The target is the addiction module toxin RelE from Candidatus Paceibacterota: MYAVKFTRSAKKSFSKIATREQKRIALAIEKLAQDPTIGKSLKGVLKNLWSLRIGAYRVIYQIVKKELVIMVFAVGHRREIYR

The starting binder is a 75-residue, three-helix minibinder: QEEVTEEDFEILYIFISQFEDEKRFPGKMKKLSKAFNEIESEYRKNKGKKLSKSDQKKFKKLRRIILEIAKEIKQ

Structure prediction before any mutation:
């Protein structure tokens, strides 16, 4: 079972999300802690990063296997195409 | 080298939005956000087809800078 850690920036962003969505994201992160590979492994220069989709949100994270740590770098809302 | 994809834009948008909410980087983030939007505009004009080599190079540099900022904030 992995320990989940947030960067200072990711923690601040998470705290700004509405309480209902925070609960949904927290539940998904509990699943992530049990199996960090349920997300999508990213490619190219983003390699070693992963993305987990929760509704309209994404969690961007790194798996640090040797320390059994998931480091969350960003939590945010998906871009809407028609702006 | 890998082509720039729709997913690259989605991921970097989330990082940029997160950093724009933090006053620690106001001038730097304005410049980064502008560069991101210009490259995305060209990507959308080409109906999601590959960017020019010049724009790919600019995007890869932008991507590196954003990730370095993300790592520095971690500490």
């Amino acid at each position: 079972m992995y320990a989940v850690k947030f960067t200072r920036s990711a923690k601040k962003s998470f705290s700004k999300i509405a309480t209902r969505e925070q609960k949904r994201i927290a539940l998904a992160i509990e699943k992530l802690a049990q199996d960090p590979t349920i997300g999508k492994s990213l490619k190219g220069v983003l390699k070693n990063l992963w993305s987990l989709r929760i509704g309209a949100y994404r969690v961007i994270y790194q798996i640090v296997k040797k320390e059994l740590v998931i480091m969350v770098f960003a939590v945010g809302h998906r871009r809407e195409i028609y702006r | 080298q890998e082509e720039v994809t729709e997913e690259d834009f989605e991921i970097l948008y989330i990082f940029i939005s997160q950093f724009e909410d933090e006053k620690r980087f106001p001038g730097k983030m304005k410049k980064l956000s502008k560069a991101f939007n210009e490259i995305e505009s060209e990507y959308r004009k080409n109906k999601g087809k590959k960017l020019s080599k010049s724009d790919q190079k600019k995007f890869k540099k932008l991507r590196r800078i954003i990730l370095e900022i993300a790592k520095e904030i971690k500490q």

The site centers on target strands bearing Arg58, Ile60 and Phe73 through His77. Around them lie a helix carrying Ser9 and Ser13, a loop running from Lys40 to Leu49, and a tail carrying Arg79. All structures and outcomes here are computed, and none is measured. Each mutant of the binder is compared with the reference, the best design so far.

Q: What happens with tyrosine in place of Phe36, a second-helix residue that grazes the target's Arg79?

A: The mutant scores about level with the reference and is set aside. Tyr36 keeps no steady target contact, so its hydroxyl seems to add little.

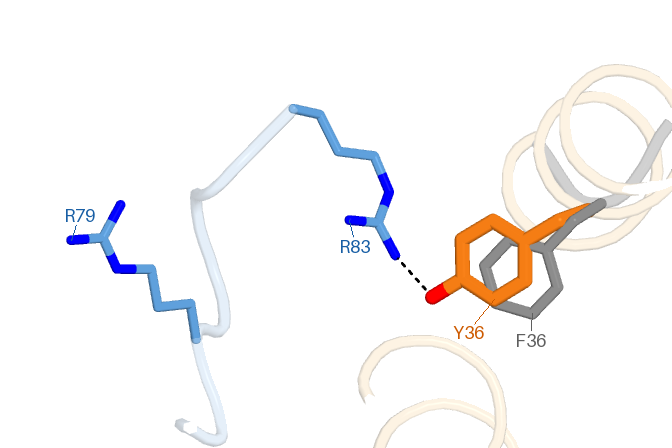
Tyrosine in place of Phe36 near the target's Arg79 and Arg83, with the old side chain gray, the new one orange and target residues blue. Throughout, dashed lines are the polar contacts of just the one model drawn; the text follows the consensus of the predictions, so the two can differ.

Q: What about leucine in place of Gln18 and tyrosine in place of Glu40? Gln18, on the first helix, hydrogen-bonds to the target's Ser9 and the backbone of Phe73 and Val75. Glu40, on the second, forms a salt bridge with the target's Arg79.

A: This scores below the reference, with no reliable placement on the target. Leucine cannot make those hydrogen bonds and tyrosine lacks the charge, so either could be responsible.

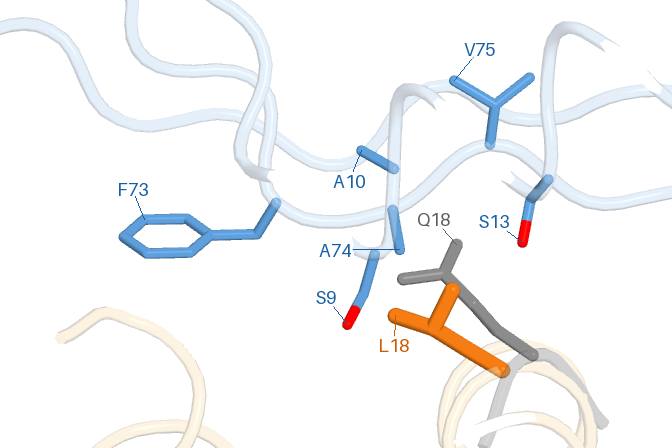
Leucine in place of Gln18, with the target's Ser9, Ser13, Phe73 and Val75.

Q: First-helix Ile14 rests against the target's Arg58 and Gly76. How does glutamine in place of Ile14 fare, together with alanine in place of Glu40, the partner of the target's Arg79?

A: The pair scores far below the reference, and the binder's position is again uncertain. A polar amide may suit this packing site poorly, but the salt bridge is removed too.

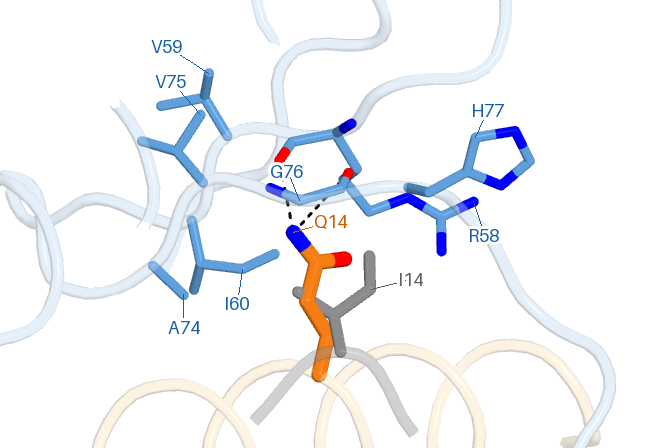
Glutamine in place of Ile14, with the target's Arg58, Ile60 and Gly76.

Q: Suppose we combine tyrosine in place of Phe36, which grazes the target's Arg79, with valine in place of Ala70, a third-helix residue just reaching the target's Phe73?

A: The mutant scores above the reference and replaces it. Tyr36 only brushes the target's Ile81, while Val70 packs against its Leu49 and Phe73. Since tyrosine alone made no difference, the likelier cause is valine filling out a hydrophobic patch.

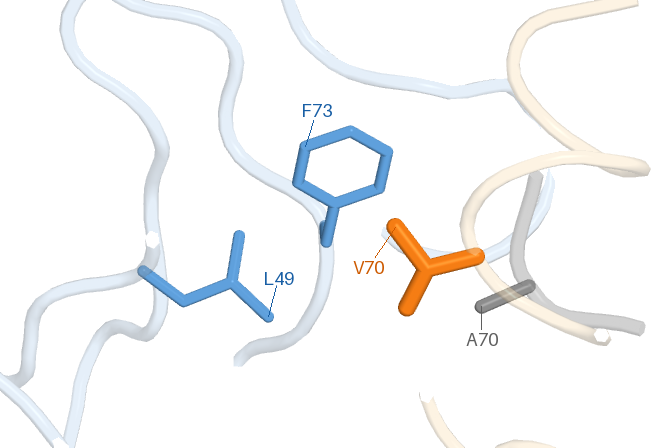
Valine in place of Ala70, with the target's Leu49 and Phe73.

Q: Gln18 now hydrogen-bonds to the target's Ser13 and the backbone of Phe73 and Val75, and third-helix Leu67 lies against the target's Val45 and Leu46. What follows from threonine in place of Gln18 and alanine in place of Leu67?

A: Together they score above the reference, and both are kept. Thr18 retains the bond to the target's Val75, Ala67 makes only light contact, and the binder's Ile14 gains packing on the target's Ala74 and Val75. Shorter side chains may let the helices settle closer, though neither mutation can be credited alone.

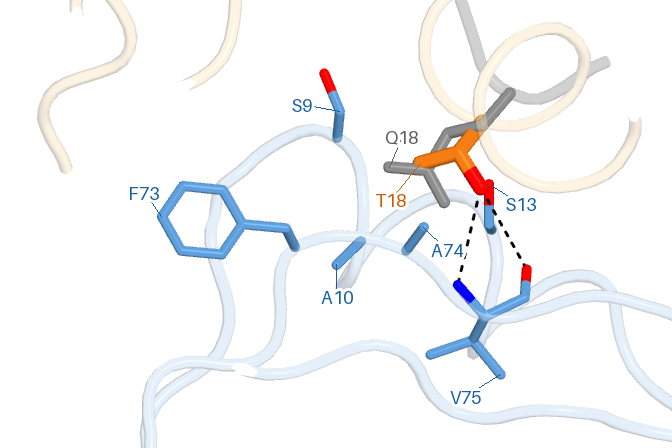
Threonine in place of Gln18, with the target's Ser9, Ala74 and Val75.

Q: Glu22, in the loop after the first helix, hydrogen-bonds to the target's Ser9. What does serine in place of Glu22 do?

A: It scores about even with the reference, which stays. Ser22 makes a hydrogen bond to the same partner, suggesting that this contact needs no negative charge.

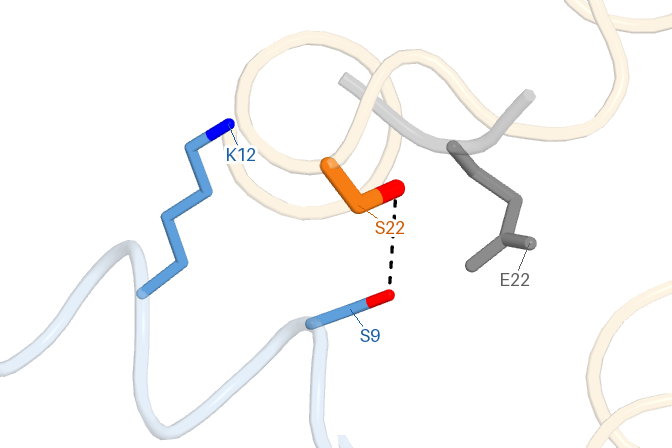
Serine in place of Glu22, with the target's Ser9 and Lys12.

Q: Lys74, near the end of the third helix, has no lasting target contact. What about alanine in place of Lys74?

A: This mutant scores above the reference and takes over. Ala74 only grazes the target's Phe73, which hardly explains the gain. Removing a long, positive side chain near a positively charged target may help.

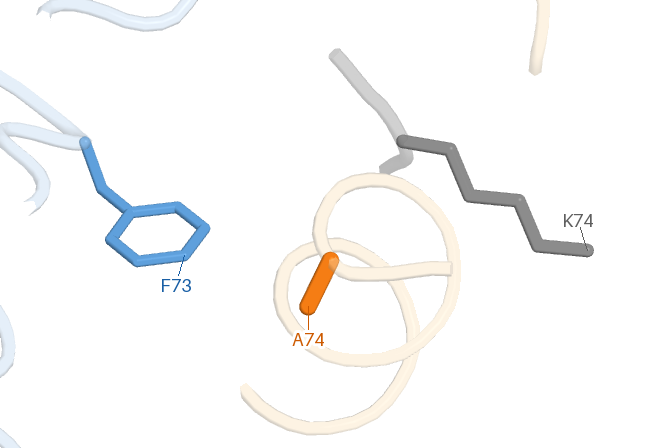
Alanine in place of Lys74 beside the target's Phe73, with the old binder overlaid on the new pose.

Q: And tyrosine in place of Phe9, a first-helix residue with no steady hold on the target?

A: It scores below the reference and is dropped. Tyr9 reaches the target's Ile81, so an added contact need not help. The binder's Arg24 also comes near the target's Arg8, but another like-charge pairing disappears, leaving the cause unclear.

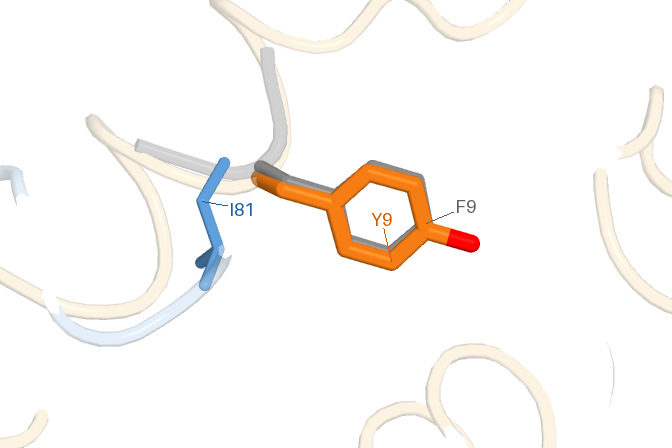
Tyrosine in place of Phe9, with the target's Ile81.

Q: Thr18 hydrogen-bonds to the target's Val75 backbone, and Val70 packs on the target's Leu49 and Phe73. How do valine in place of Thr18 and alanine in place of Val70 compare?

A: They score below the reference and are discarded. Val18 has threonine's shape without its hydroxyl and loses the bond, while Ala70 no longer reaches the target's Leu49. The lost packing fits the earlier result at position 70, but either mutation could contribute.

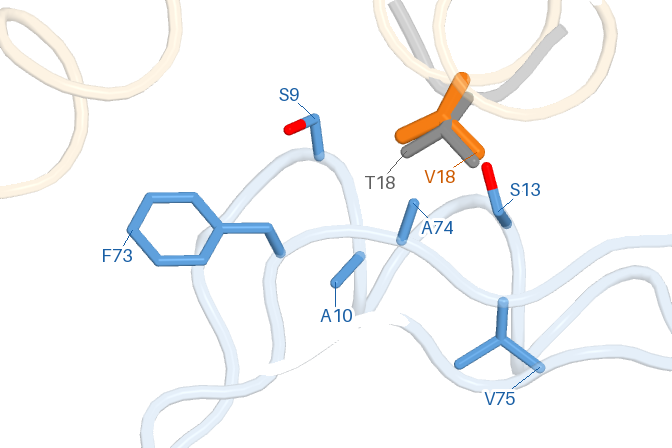
Valine in place of Thr18, with the target's Ser9, Ser13, Ala74 and Val75.

Q: The binder's Ala74 lightly touches the target's Phe73. What comes of glutamate in place of Ala74?

A: The reference stands, as the mutant scores below it. Glu74 does hydrogen-bond to the target's Gln62, but the binder's Phe15 loses contact with the target's Leu42. Since alanine beats both lysine and glutamate, small size or lack of charge probably matters here.

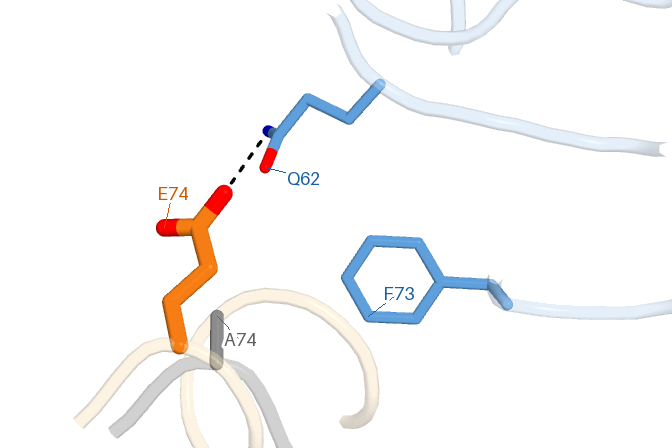
Glutamate in place of Ala74, with the target's Gln62 and Phe73.

Q: Next comes methionine in place of Arg44, with isoleucine in place of Ala74. Second-helix Arg44 packs on the target's Ile81 and hydrogen-bonds to its backbone, while Ala74 grazes the target's Phe73. How does the pair do?

A: It scores below the reference and is not kept. Met44 packs on the target's Ile81 and Tyr82 without the hydrogen bond, and Ile74 meets its Gln62, Met71 and Phe73. The binder's Phe15 loses the target's Leu42 and Leu49. Bulk at position 74 may shift the binder, though the lost bond could matter too.

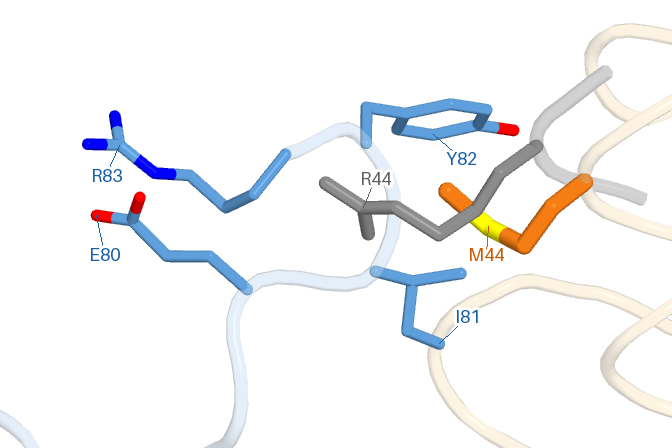
Methionine in place of Arg44, with the target's Ile81 and Tyr82.

Q: First-helix Phe15 sits among the target's Leu42, Leu49, Ile60 and Ala74. What happens with leucine in place of Phe15?

A: Leucine scores above the reference and is carried forward. Leu15 packs only on the target's Ile60, but the binder's Ile11 gains contact with the target's Arg58, and its Phe19 with the target's Phe73. A smaller hydrophobic residue may seat the helix better, even though Thr18 gives up its backbone hydrogen bond.

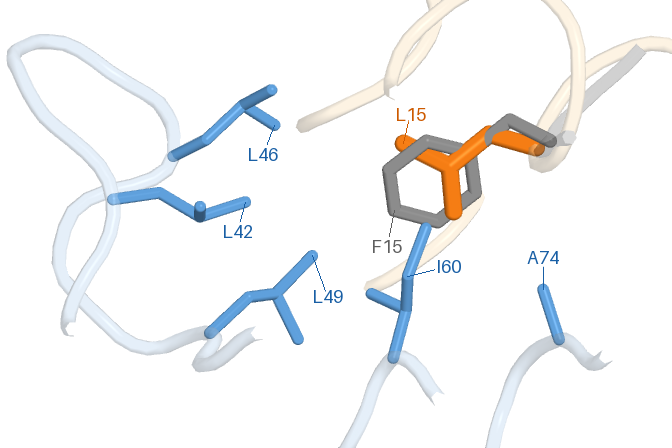
Leucine in place of Phe15, with the target's Leu42, Leu49, Ile60 and Ala74.

Q: What about aspartate in place of Glu22, which packs on and hydrogen-bonds to the target's Ser9, plus alanine in place of Glu42, a second-helix residue with no steady target contact?

A: The mutant scores below the reference and is left behind. Asp22 keeps the bond but loses the packing, and Ala42 finds no partner. The new contacts of the binder's Ile11 and Phe19 vanish, suggesting a shift that either mutation could cause.

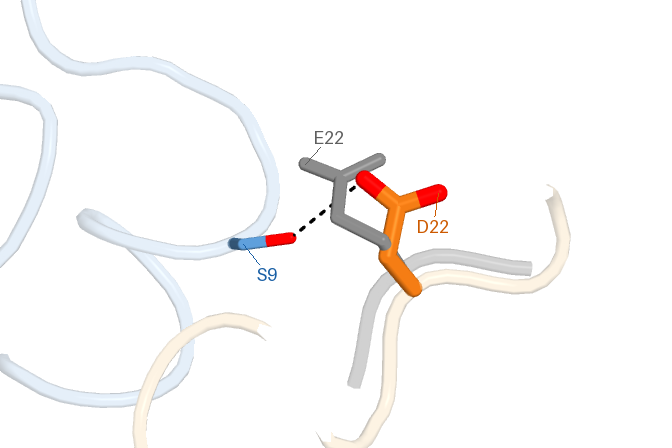
Aspartate in place of Glu22, with the target's Ser9.

Q: Leu15 rests on the target's Ile60, and Glu40 pairs with the target's Arg79. How do lysine in place of Leu15 and proline in place of Glu40 fare?

A: They score far below the reference, and no dependable pose emerges. Lysine brings charge to a hydrophobic surface, while proline removes the salt bridge and tends to break helices. Either might be enough.

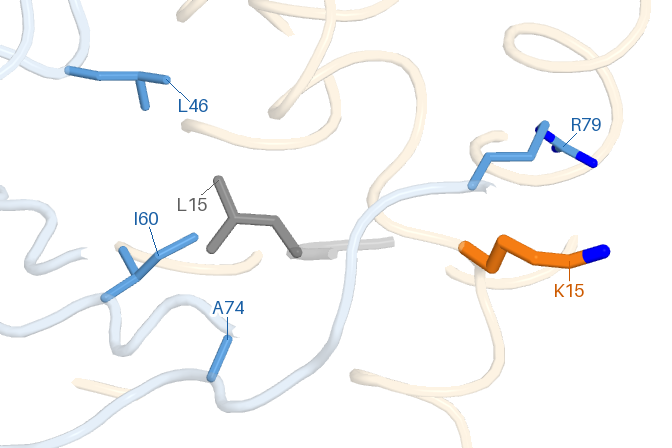
Lysine in place of Leu15, overlaid on the earlier design's pose, with the target's Leu46, Ile60, Ala74 and Arg79.

Q: First-helix Ile11 packs against the target's Leu42 and Arg58. What does tyrosine in place of Ile11 do?

A: This mutation alone scores far below the reference. Tyr11 still touches the target's Leu42 but loses Arg58, and the binder's Glu7 loses its salt bridge to that arginine. The ring probably fits poorly and disturbs its neighbors.

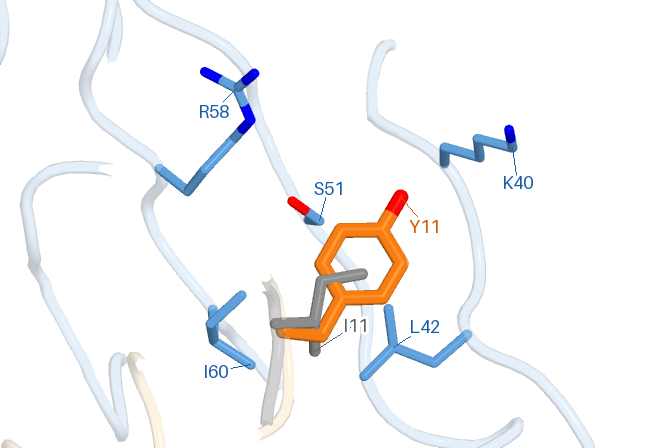
Tyrosine in place of Ile11, with the target's Leu42, Arg58 and Ile60.

Q: On the third helix, Arg63 hydrogen-bonds to the target's Lys43 backbone and lies against its Leu46, while Lys71 has no steady contact. What about glutamate in place of Arg63 and glutamate in place of Lys71?

A: The mutant scores about the same as the reference, which is retained. Glu63 skims the target's Val45 and Leu46, and Glu71 its Asn48. The arginine's contacts seem dispensable, unless a more favorable overall charge offsets their loss.

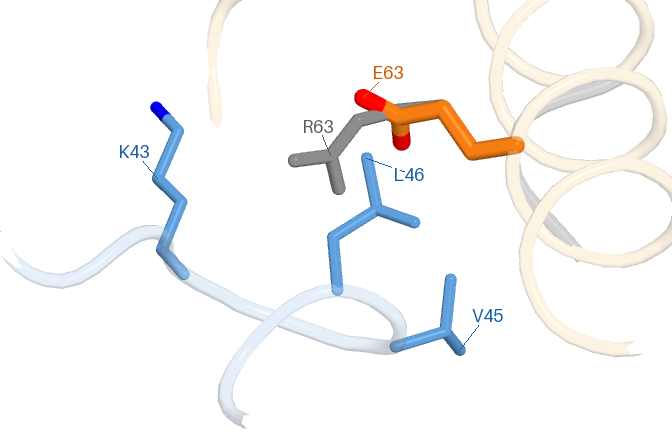
Glutamate in place of Arg63, with the target's Lys43, Val45 and Leu46.

Q: Now take asparagine in place of Ser17, a first-helix residue without a steady target partner, and glutamate in place of Arg63, which touches the target's Lys43 and Leu46. What results?

A: The pair scores on a par with the reference and is not adopted. Asn17 finds no partner and Glu63 again makes only glancing contact, supporting the idea that position 63 is tolerant.

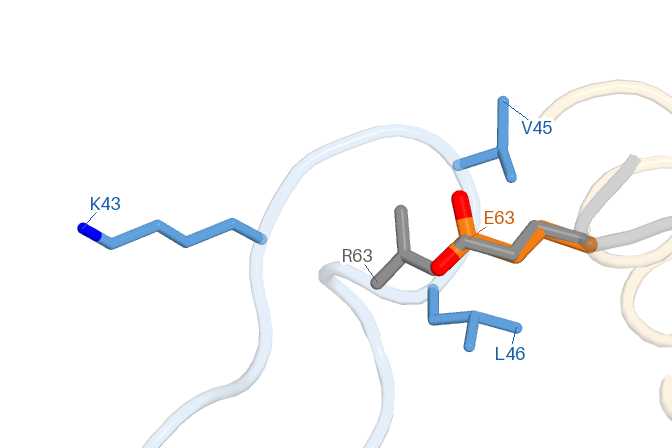
Glutamate in place of Arg63 in this mutant, beside the target's Lys43, Val45 and Leu46.

Q: Ile11 packs on the target's Leu42 and Arg58, and Glu22 bonds to the target's Ser9. How does alanine in place of Ile11 do alongside aspartate in place of Glu22?

A: The combination scores far below the reference. Ala11 touches only the target's Leu42, Asp22 scarcely reaches its Ser9, and the binder's Glu7 and Asp8 lose their salt bridges to the target's Arg58 and Lys43. The parallel with tyrosine suggests that position 11 needs isoleucine's size, though aspartate may share the blame.

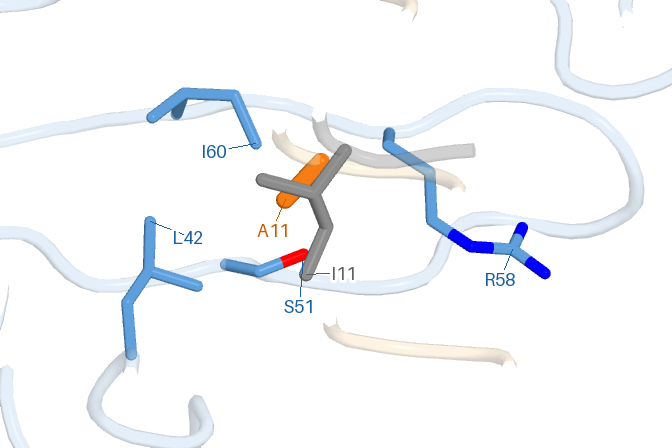
Alanine in place of Ile11, with the target's Leu42, Arg58 and Ile60.

Q: Ser17 has no steady target contact. What does asparagine in place of Ser17 do on its own?

A: It scores roughly level with the reference, which remains. Asn17 also stays clear of the target, which likely explains the indifference.

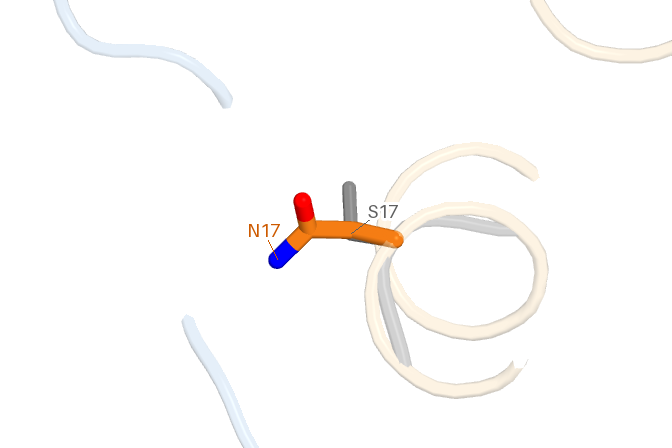
Asparagine in place of Ser17, with no target residue close enough to draw.

The best design overall carries Leu15, Thr18, Tyr36, Ala67, Val70 and Ala74, and scores far above the start, with a confidently predicted interface: QEEVTEEDFEILYILISTFEDEKRFPGKMKKLSKAYNEIESEYRKNKGKKLSKSDQKKFKKLRRIIAEIVKEIAQ

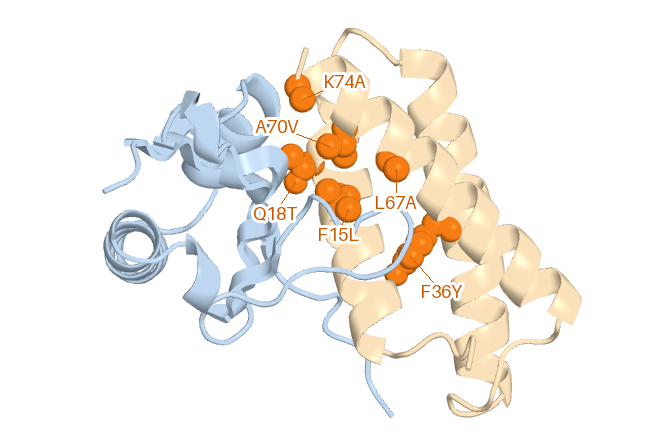
The final complex, with the target pale blue, the binder pale orange and side chains that differ from the start as orange spheres.

What, then, does this target want? The predictions favor a first helix that lays medium-sized hydrophobic side chains across the target's strands: Ile11 on Leu42 and Arg58, Ile14 along Ala74 to His77, and Leu15 on Ile60. Compact Thr18 fits beside the target's Ser9. On the third helix they favor valine at 70, against the target's Leu49 and Phe73, and alanine at 74. Alanine at 67 is supported only together with Thr18.

Around this core, the modelled binder meets positive charges with acids: Glu7 and Glu10 at the target's Arg58, Asp8 at Lys43, Asp21 at Lys12 and Lys16, and Glu40 at Arg79. Binder positions 17, 36 and 63 appear tolerant of the changes tried.

The predictions disfavor tyrosine at 9 or 11 and long, charged side chains at 74. On the evidence of paired mutations only, they also argue against shrinking Ile11, polar residues at 14 or 15, aspartate at 22 and giving up Glu40. Throughout, they favor a snug fit over simply adding contacts.